# Designing a minibinder for a Copia-like domain

A phenylalanine, the site's only aromatic residue, sits in a loop beside a largely hydrophobic helix. The target is a retrotransposon Copia-like N-terminal domain-containing protein from Linum trigynum.

Target sequence: MATIPSSNSSSTTSTSGALSAMSTVTNPYYINPNESLVFPIKLTGTTNYNLWSIIVRVALKSKNKLGFINGSISAPNPSAEGYEVWEQSNTAVYFMILGPLDPSLVDSVSSRDNPRLLWEDLRQHFGQTDNV

Starting 64-residue minibinder: FIFFSSEDDVSSVLKKLKSELKEKKDSDPDGFARYLFDAISYAVRNGGLTNEDIEILQEILDLL

This is the structural model for those sequences.
Amino acid sequence: MATIPSSNSSSTTSTSGALSAMSTVTNPYYINPNESLVFPIKLTGTTNYNLWSIIVRVALKSKNKLGFINGSISAPNPSAEGYEVWEQSNTAVYFMILGPLDPSLVDSVSSRDNPRLLWEDLRQHFGQTDNV
Amino acid sequence: FIFFSSEDDVSSVLKKLKSELKEKKDSDPDGFARYLFDAISYAVRNGGLTNEDIEILQEILDLL
Repeated sequence: MATIPSSNSSSTTSTSGALSAMSTVTNPYYINPNESLVFPIKLTGTTNYNLWSIIVRVALKSKNKLGFINGSISAPNPSAEGYEVWEQSNTAVYFMILGPLDPSLVDSVSSRDNPRLLWEDLRQHFGQTDNV
Repeated sequence: FIFFSSEDDVSSVLKKLKSELKEKKDSDPDGFARYLFDAISYAVRNGGLTNEDIEILQEILDLL
């Protein structure tokens, strides 16, 4: 419970973190907080969108998080078990997509913290225009 | 897992990875996807990927 929860929660040393670690293999919302990926390119425009999108999808698949951008994983009820783990994963996926963007693009596409909508916006702006 | 070297043709390595996916994915699926990410990163930094390579990568993604 990082620095912010001090206003919301009475406990930042709760066992919920340990329980999340115990269920990492079976929890589709889990993301390993200690693992990061270094992307070999940044999205700069239409020219490299296809390669960029493949690399990001491989990265998300390697963390079992591809469902956050294709809609197969949806937000659970905020009161449901697993909501906090989902929220952590949802935020991590969002920043995994933002990280390999050229800085000049971030302001134009980062109007939401929803990774599926961010992904769709990027596809719309930079994807192939052969939809004729 | 197949290791890239400067002497290997990228498309040949990707085809081998695709053919091995069914056997190795089930034994260590997270390791395969991470290895694939590292292999792509290496290829991009050391020569780039052709359109053929990108097509093979999309086929691999469909199998994952």

All structures and binding effects here are computed predictions, not laboratory findings. Each design changes the parent, the best binder so far, and replaces it only by improving on it.

## Design 1

Q: Imagine the starting binder with L57Q/L61A. How does its predicted affinity compare?

A: It is far lower, and no reliable pose emerges. In the parent, both leucines on binder helix 3 rest against target Ile54, and Leu61 also reaches target Arg57 and Val58. Polar glutamine and small alanine probably strip away this hydrophobic cover, though their effects cannot be separated.

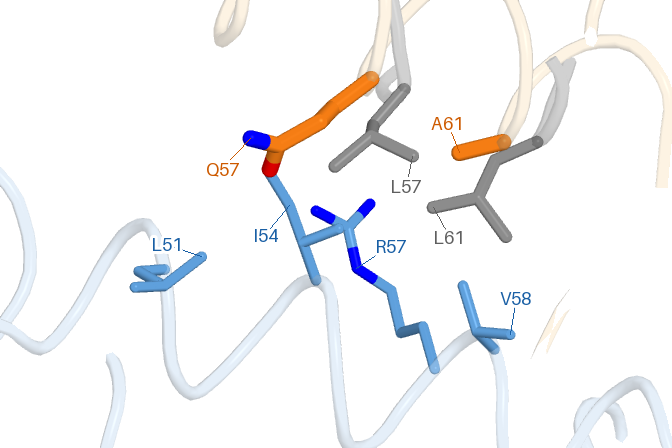
L57Q/L61A laid onto the parent's pose near target Leu51, Ile54, Arg57 and Val58, with old side chains gray, new ones orange and target residues blue. Throughout, dashed lines are the polar contacts of just the one model drawn; the description keeps to bonds found in a majority of the models.

## Design 2

Q: Could F37W/R45V weaken the interaction?

A: Yes, the prediction is weaker. On binder helix 2, Phe37 nestles among target Leu37, Val38, Phe39, Ile55 and Ala59. Tryptophan adds Pro40 and a hydrogen bond to the Val38 backbone, but loses Leu37, and the pose moves. Valine gives up binder Arg45's faint contact with that loop. The larger ring may fit poorly, but either change could be responsible.

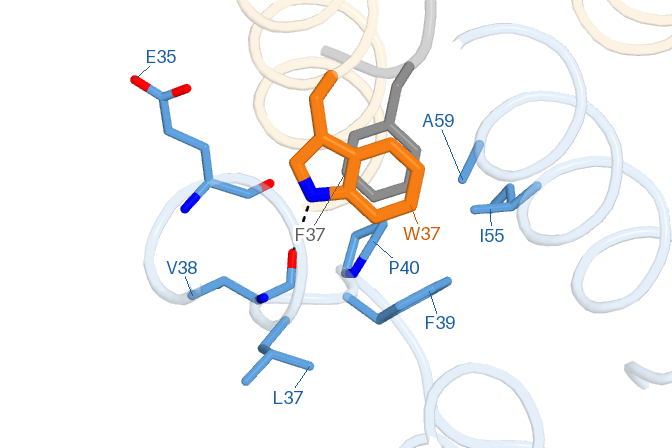
F37W among target Leu37, Val38, Phe39, Pro40, Ile55 and Ala59.

## Design 3

Q: What does L64A do to the interaction?

A: It is predicted to loosen it, leaving the pose uncertain. The binder's terminal Leu64 lies against target Lys61 and hydrogen-bonds to it through the backbone. Alanine keeps that backbone, so the lost side-chain bulk may be what matters here.

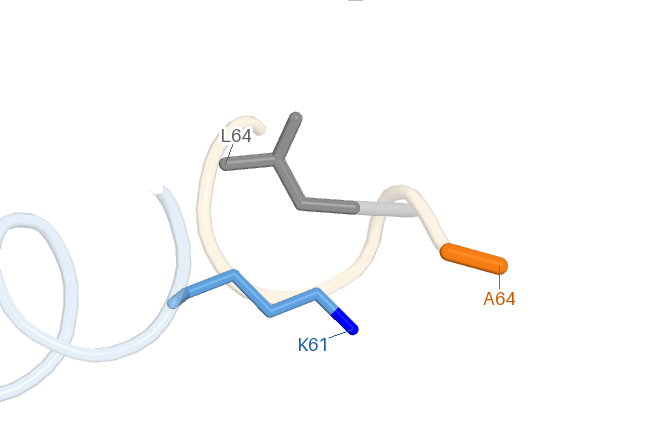
L64A beside target Lys61.

## Design 4

Q: Suppose the only difference is F37Y. Where does predicted affinity land?

A: Below the parent's. Tyrosine hydrogen-bonds to the backbone of target Val38 and reaches Val58, but loses Phe39. Like tryptophan, it gains a hydrogen bond without benefit, suggesting that this hydrophobic patch prefers a plain phenyl ring.

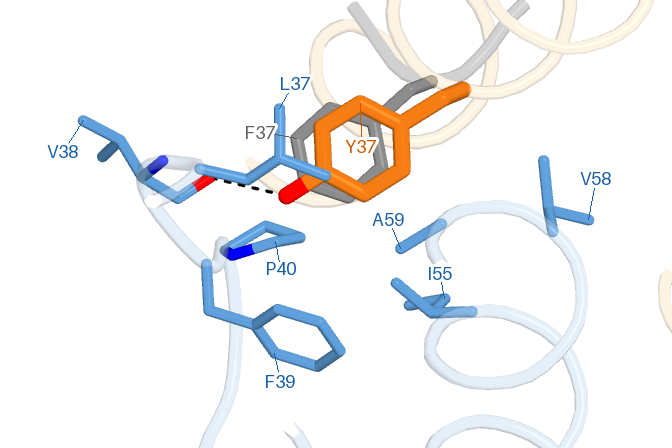
F37Y with target Leu37, Val38, Phe39, Ile55, Val58 and Ala59.

## Design 5

Q: Might A33H/S41H weaken binding?

A: Yes, it likely does, and the model cannot place the binder with confidence. Binder Ala33 sits against target Ser62, and binder Ser41 against target Pro40. Histidine may crowd either spot on helix 2.

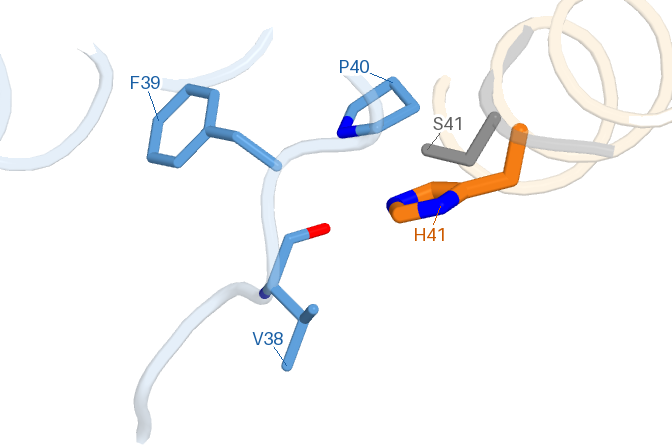
S41H laid onto the parent's pose near target Val38, Phe39 and Pro40.

## Design 6

Q: What does R34S do to the interaction?

A: It tightens it in the model, and this design becomes the parent. Binder Arg34 leans on target Leu37, whereas serine only grazes target Ser62. Binder Asp30 now meets target Asn64, although binder Leu64 loses its hydrogen bond. Removing a long, charged side chain may let the start of helix 2 settle closer.

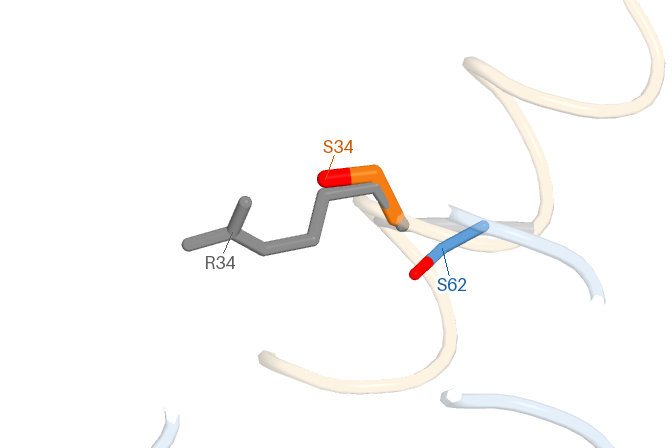
R34S near target Ser62, with the old binder laid onto the new pose.

## Design 7

Q: Picture the new parent with F3P/K24N. How does predicted affinity compare?

A: It is roughly unchanged, although the pose shifts. Neither binder loop position holds the target steadily before or after, which may explain the tolerance.

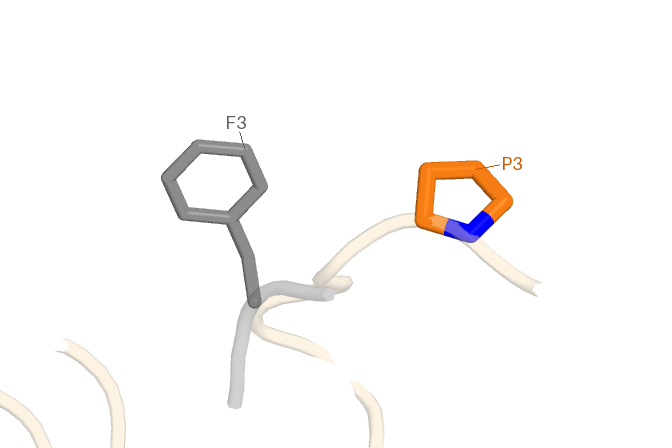
F3P, with the old binder laid onto the new pose and no target residue close enough to draw.

## Design 8

Q: Could D28W weaken the interaction?

A: Yes, weaker binding is expected. Binder Asp28, in a loop, has no lasting target contact. Tryptophan reaches target Lys61, but binder Asp30 loses both its salt bridge to that lysine and its contact with target Asn64. The ring seems a poor trade for a charge pair.

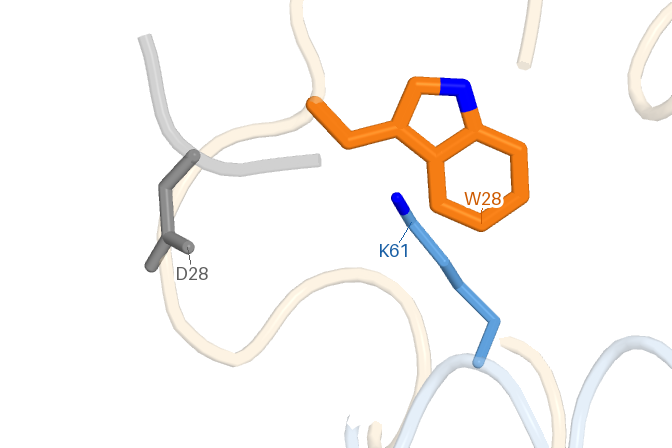
D28W beside target Lys61, with the old binder laid onto the new pose.

## Design 9

Q: What does G31I/Q58A do to the interaction?

A: Nothing notable; predicted binding holds in a shifted pose. Binder position 31 stays off the target. Alanine gives up binder Gln58's hydrogen bond to target Arg57 and only brushes target Ile54, while binder Pro29 meets target Lys61. That hydrogen bond appears dispensable, or its loss is offset.

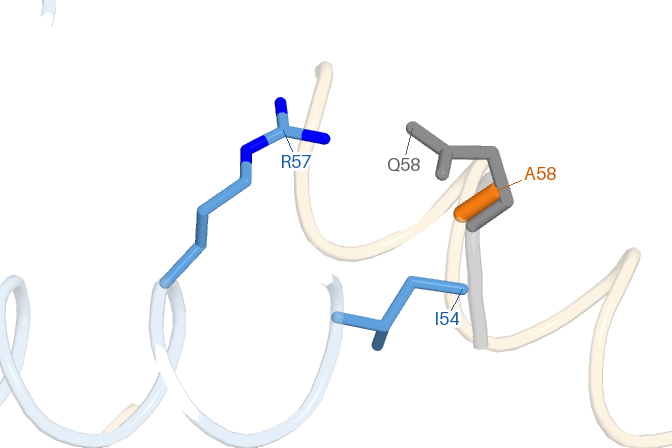
Q58A near target Ile54 and Arg57.

## Design 10

Q: Imagine a version differing only by K24E. How does its affinity compare?

A: It is predicted to be comparable. Neither lysine nor glutamate in this binder loop engages the target consistently, so the charge reversal probably goes unfelt.

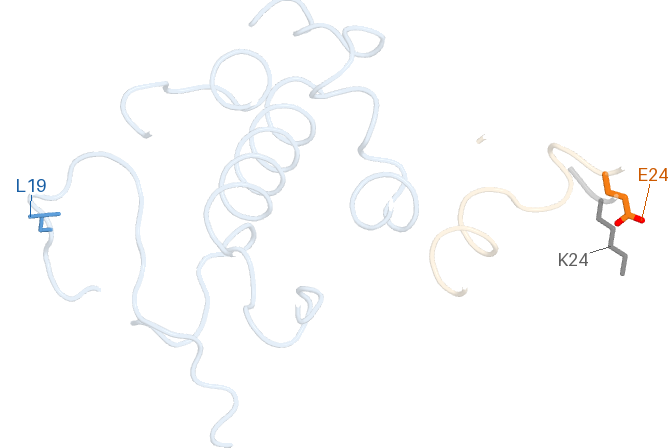
K24E with target Leu19.

## Design 11

Q: Could D30E/Q58E weaken the interaction?

A: Unlikely; the model expects it to strengthen, and both changes are carried forward. Binder Glu58 turns a hydrogen bond with target Arg57 into a salt bridge and rests on target Ile54. Binder Glu30 keeps target Asn64 and adds Ser62, though Asp30's salt bridge to Lys61 is absent here. Binder Leu64 regains its hydrogen bond. Acidic side chains plausibly suit this positively charged edge, but neither change is tested alone.

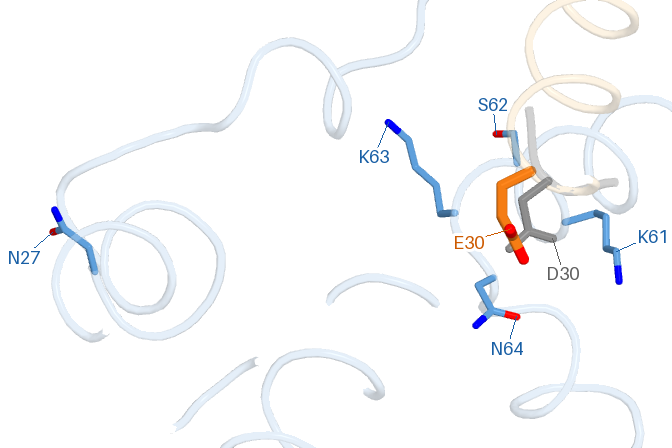
D30E near target Lys61, Ser62, Lys63 and Asn64.

## Design 12

Q: What does L57Y do to the interaction?

A: It loosens it, by prediction. Tyrosine lies on target Ile54 just as binder Leu57 does, and contacts even appear elsewhere, including binder Val44 with target Leu51. The contacts do not explain the loss.

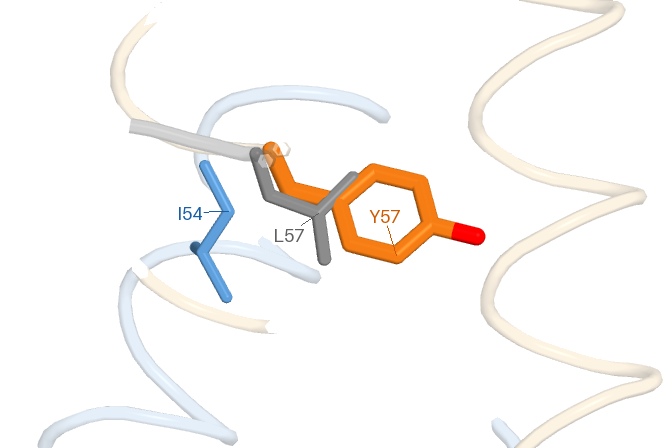
L57Y against target Ile54, with the old binder laid onto the new pose.

## Design 13

Q: Suppose the parent gains F1P/K25P. How does predicted affinity compare?

A: It is higher, making this the new parent. Neither binder loop position has a steady target contact before or after. Elsewhere, binder Ile40 gains target Val58, binder Ile54 gains target Asn50, and binder Leu61 replaces Leu64 against target Lys61. Proline restricts the backbone, so the benefit may be indirect, and it could come from either change.

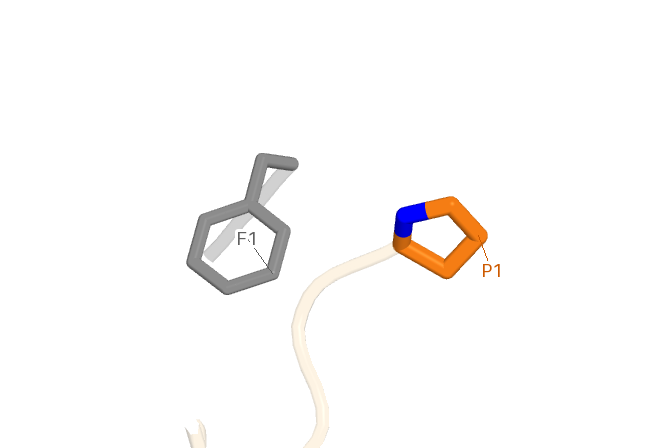
F1P, with the old binder laid onto the new pose and no target residue within drawing range.

## Design 14

Q: Might A33Y/F37M weaken binding?

A: Yes, the predicted loss is large. Methionine keeps target Ile55 and adds Val58, but loses Phe37's contacts with target Leu37, Phe39 and Ala59. Tyrosine adds target Val58 to Ala33's contacts with Lys61 and Ser62. The pose moves, and binder Glu30 leaves target Ser62 and Asn64. A missing ring at 37, crowding at 33, or both could be the cause.

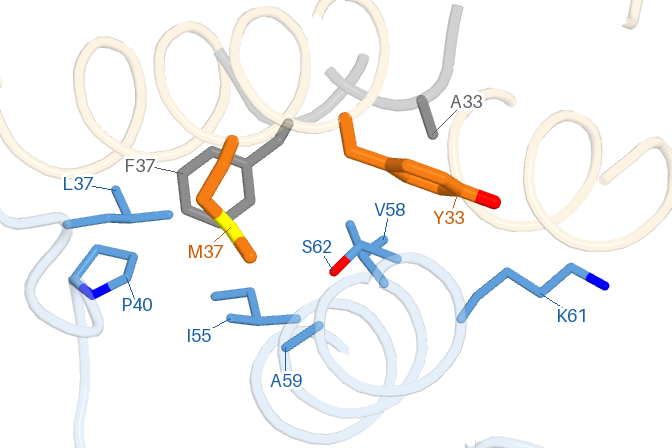
A33Y/F37M near target Leu37, Ile55, Val58, Ala59, Lys61 and Ser62.

## Design 15

Q: What does A39V do to the interaction?

A: Little; it holds in the model. This position on binder helix 2 makes no stable target contact with either side chain. Binder Leu64 returns to target Lys61 as Leu61 leaves it, and binder Ile54 loses target Asn50, perhaps an even exchange.

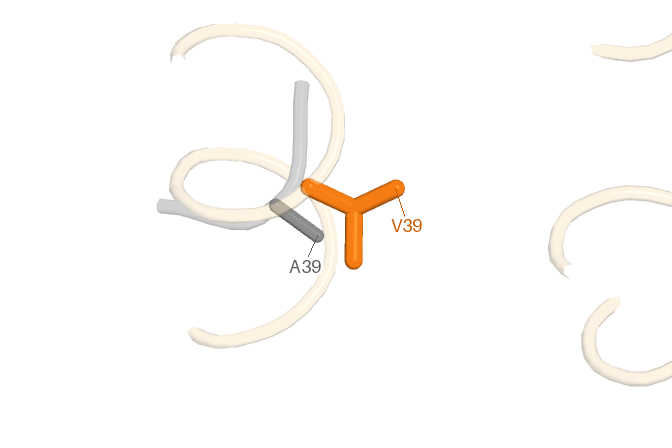
A39V, with no target residue near enough to show.

## Design 16

Q: Picture the parent with L57I alone. How does its affinity compare?

A: It is expected to be similar. Isoleucine keeps the contact with target Ile54, though binder Leu61 loses that residue and binder Ile54 loses target Asn50. An aliphatic side chain of leucine's size seems sufficient.

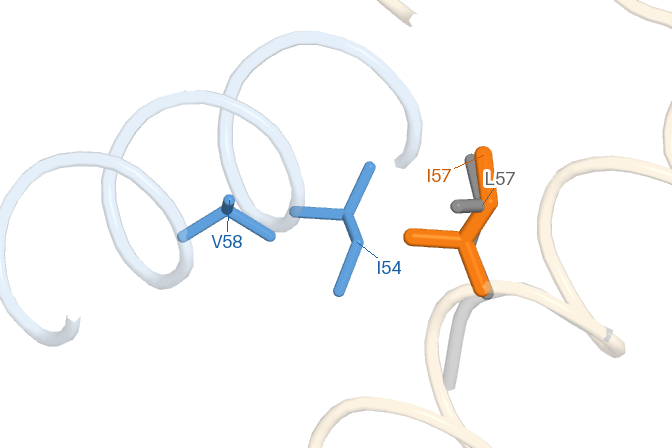
L57I near target Ile54 and Val58, with the old binder laid onto the new pose.

## Design 17

Q: Could S41T weaken the interaction?

A: Unlikely; predicted binding stays similar. Threonine rests on target Pro40 as binder Ser41 does, so there appears to be room for an extra methyl group.

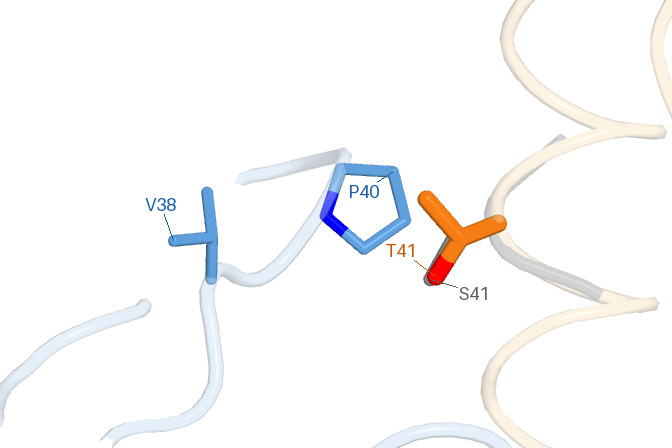
S41T beside target Val38 and Pro40.

## What this target wants

The best binder is design 13, carrying F1P/K25P/D30E/R34S/Q58E. It is predicted to bind far better than the start, with a confidently modelled interface.

Final sequence: PIFFSSEDDVSSVLKKLKSELKEKPDSDPEGFASYLFDAISYAVRNGGLTNEDIEILEEILDLL

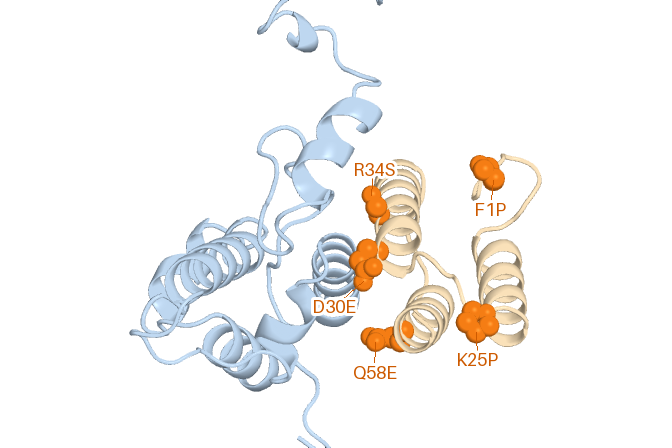
The final complex, with the target pale blue, the binder pale orange and side chains that differ from the start as orange spheres.

The predictions favor a hydrophobic center. Binder Phe37 meets target Leu37, Phe39, Ile55 and Ala59, while binder Leu36, Ile40, Val44 and Leu49 collectively cover target Leu51, Ile55 and Val58. On binder helix 3, leucine or isoleucine at 57 and leucine at 61 suit target Ile54. Small residues fit binder positions 33, 34 and 41.

At the edge, the favored design pairs binder Glu30 with target Lys61 and binder Glu58 with target Arg57, both as salt bridges in the final model. It also keeps the two binder prolines, which lie off the interface.

The predictions argue against replacing binder Phe37, putting tyrosine at 57 or tryptophan at 28, and stripping helix 3 of its leucines. Shortening binder Leu64 is disfavored in the starting design, although its contacts later come and go. Bulky residues at binder positions 33 and 41 look risky, on the evidence of paired changes only.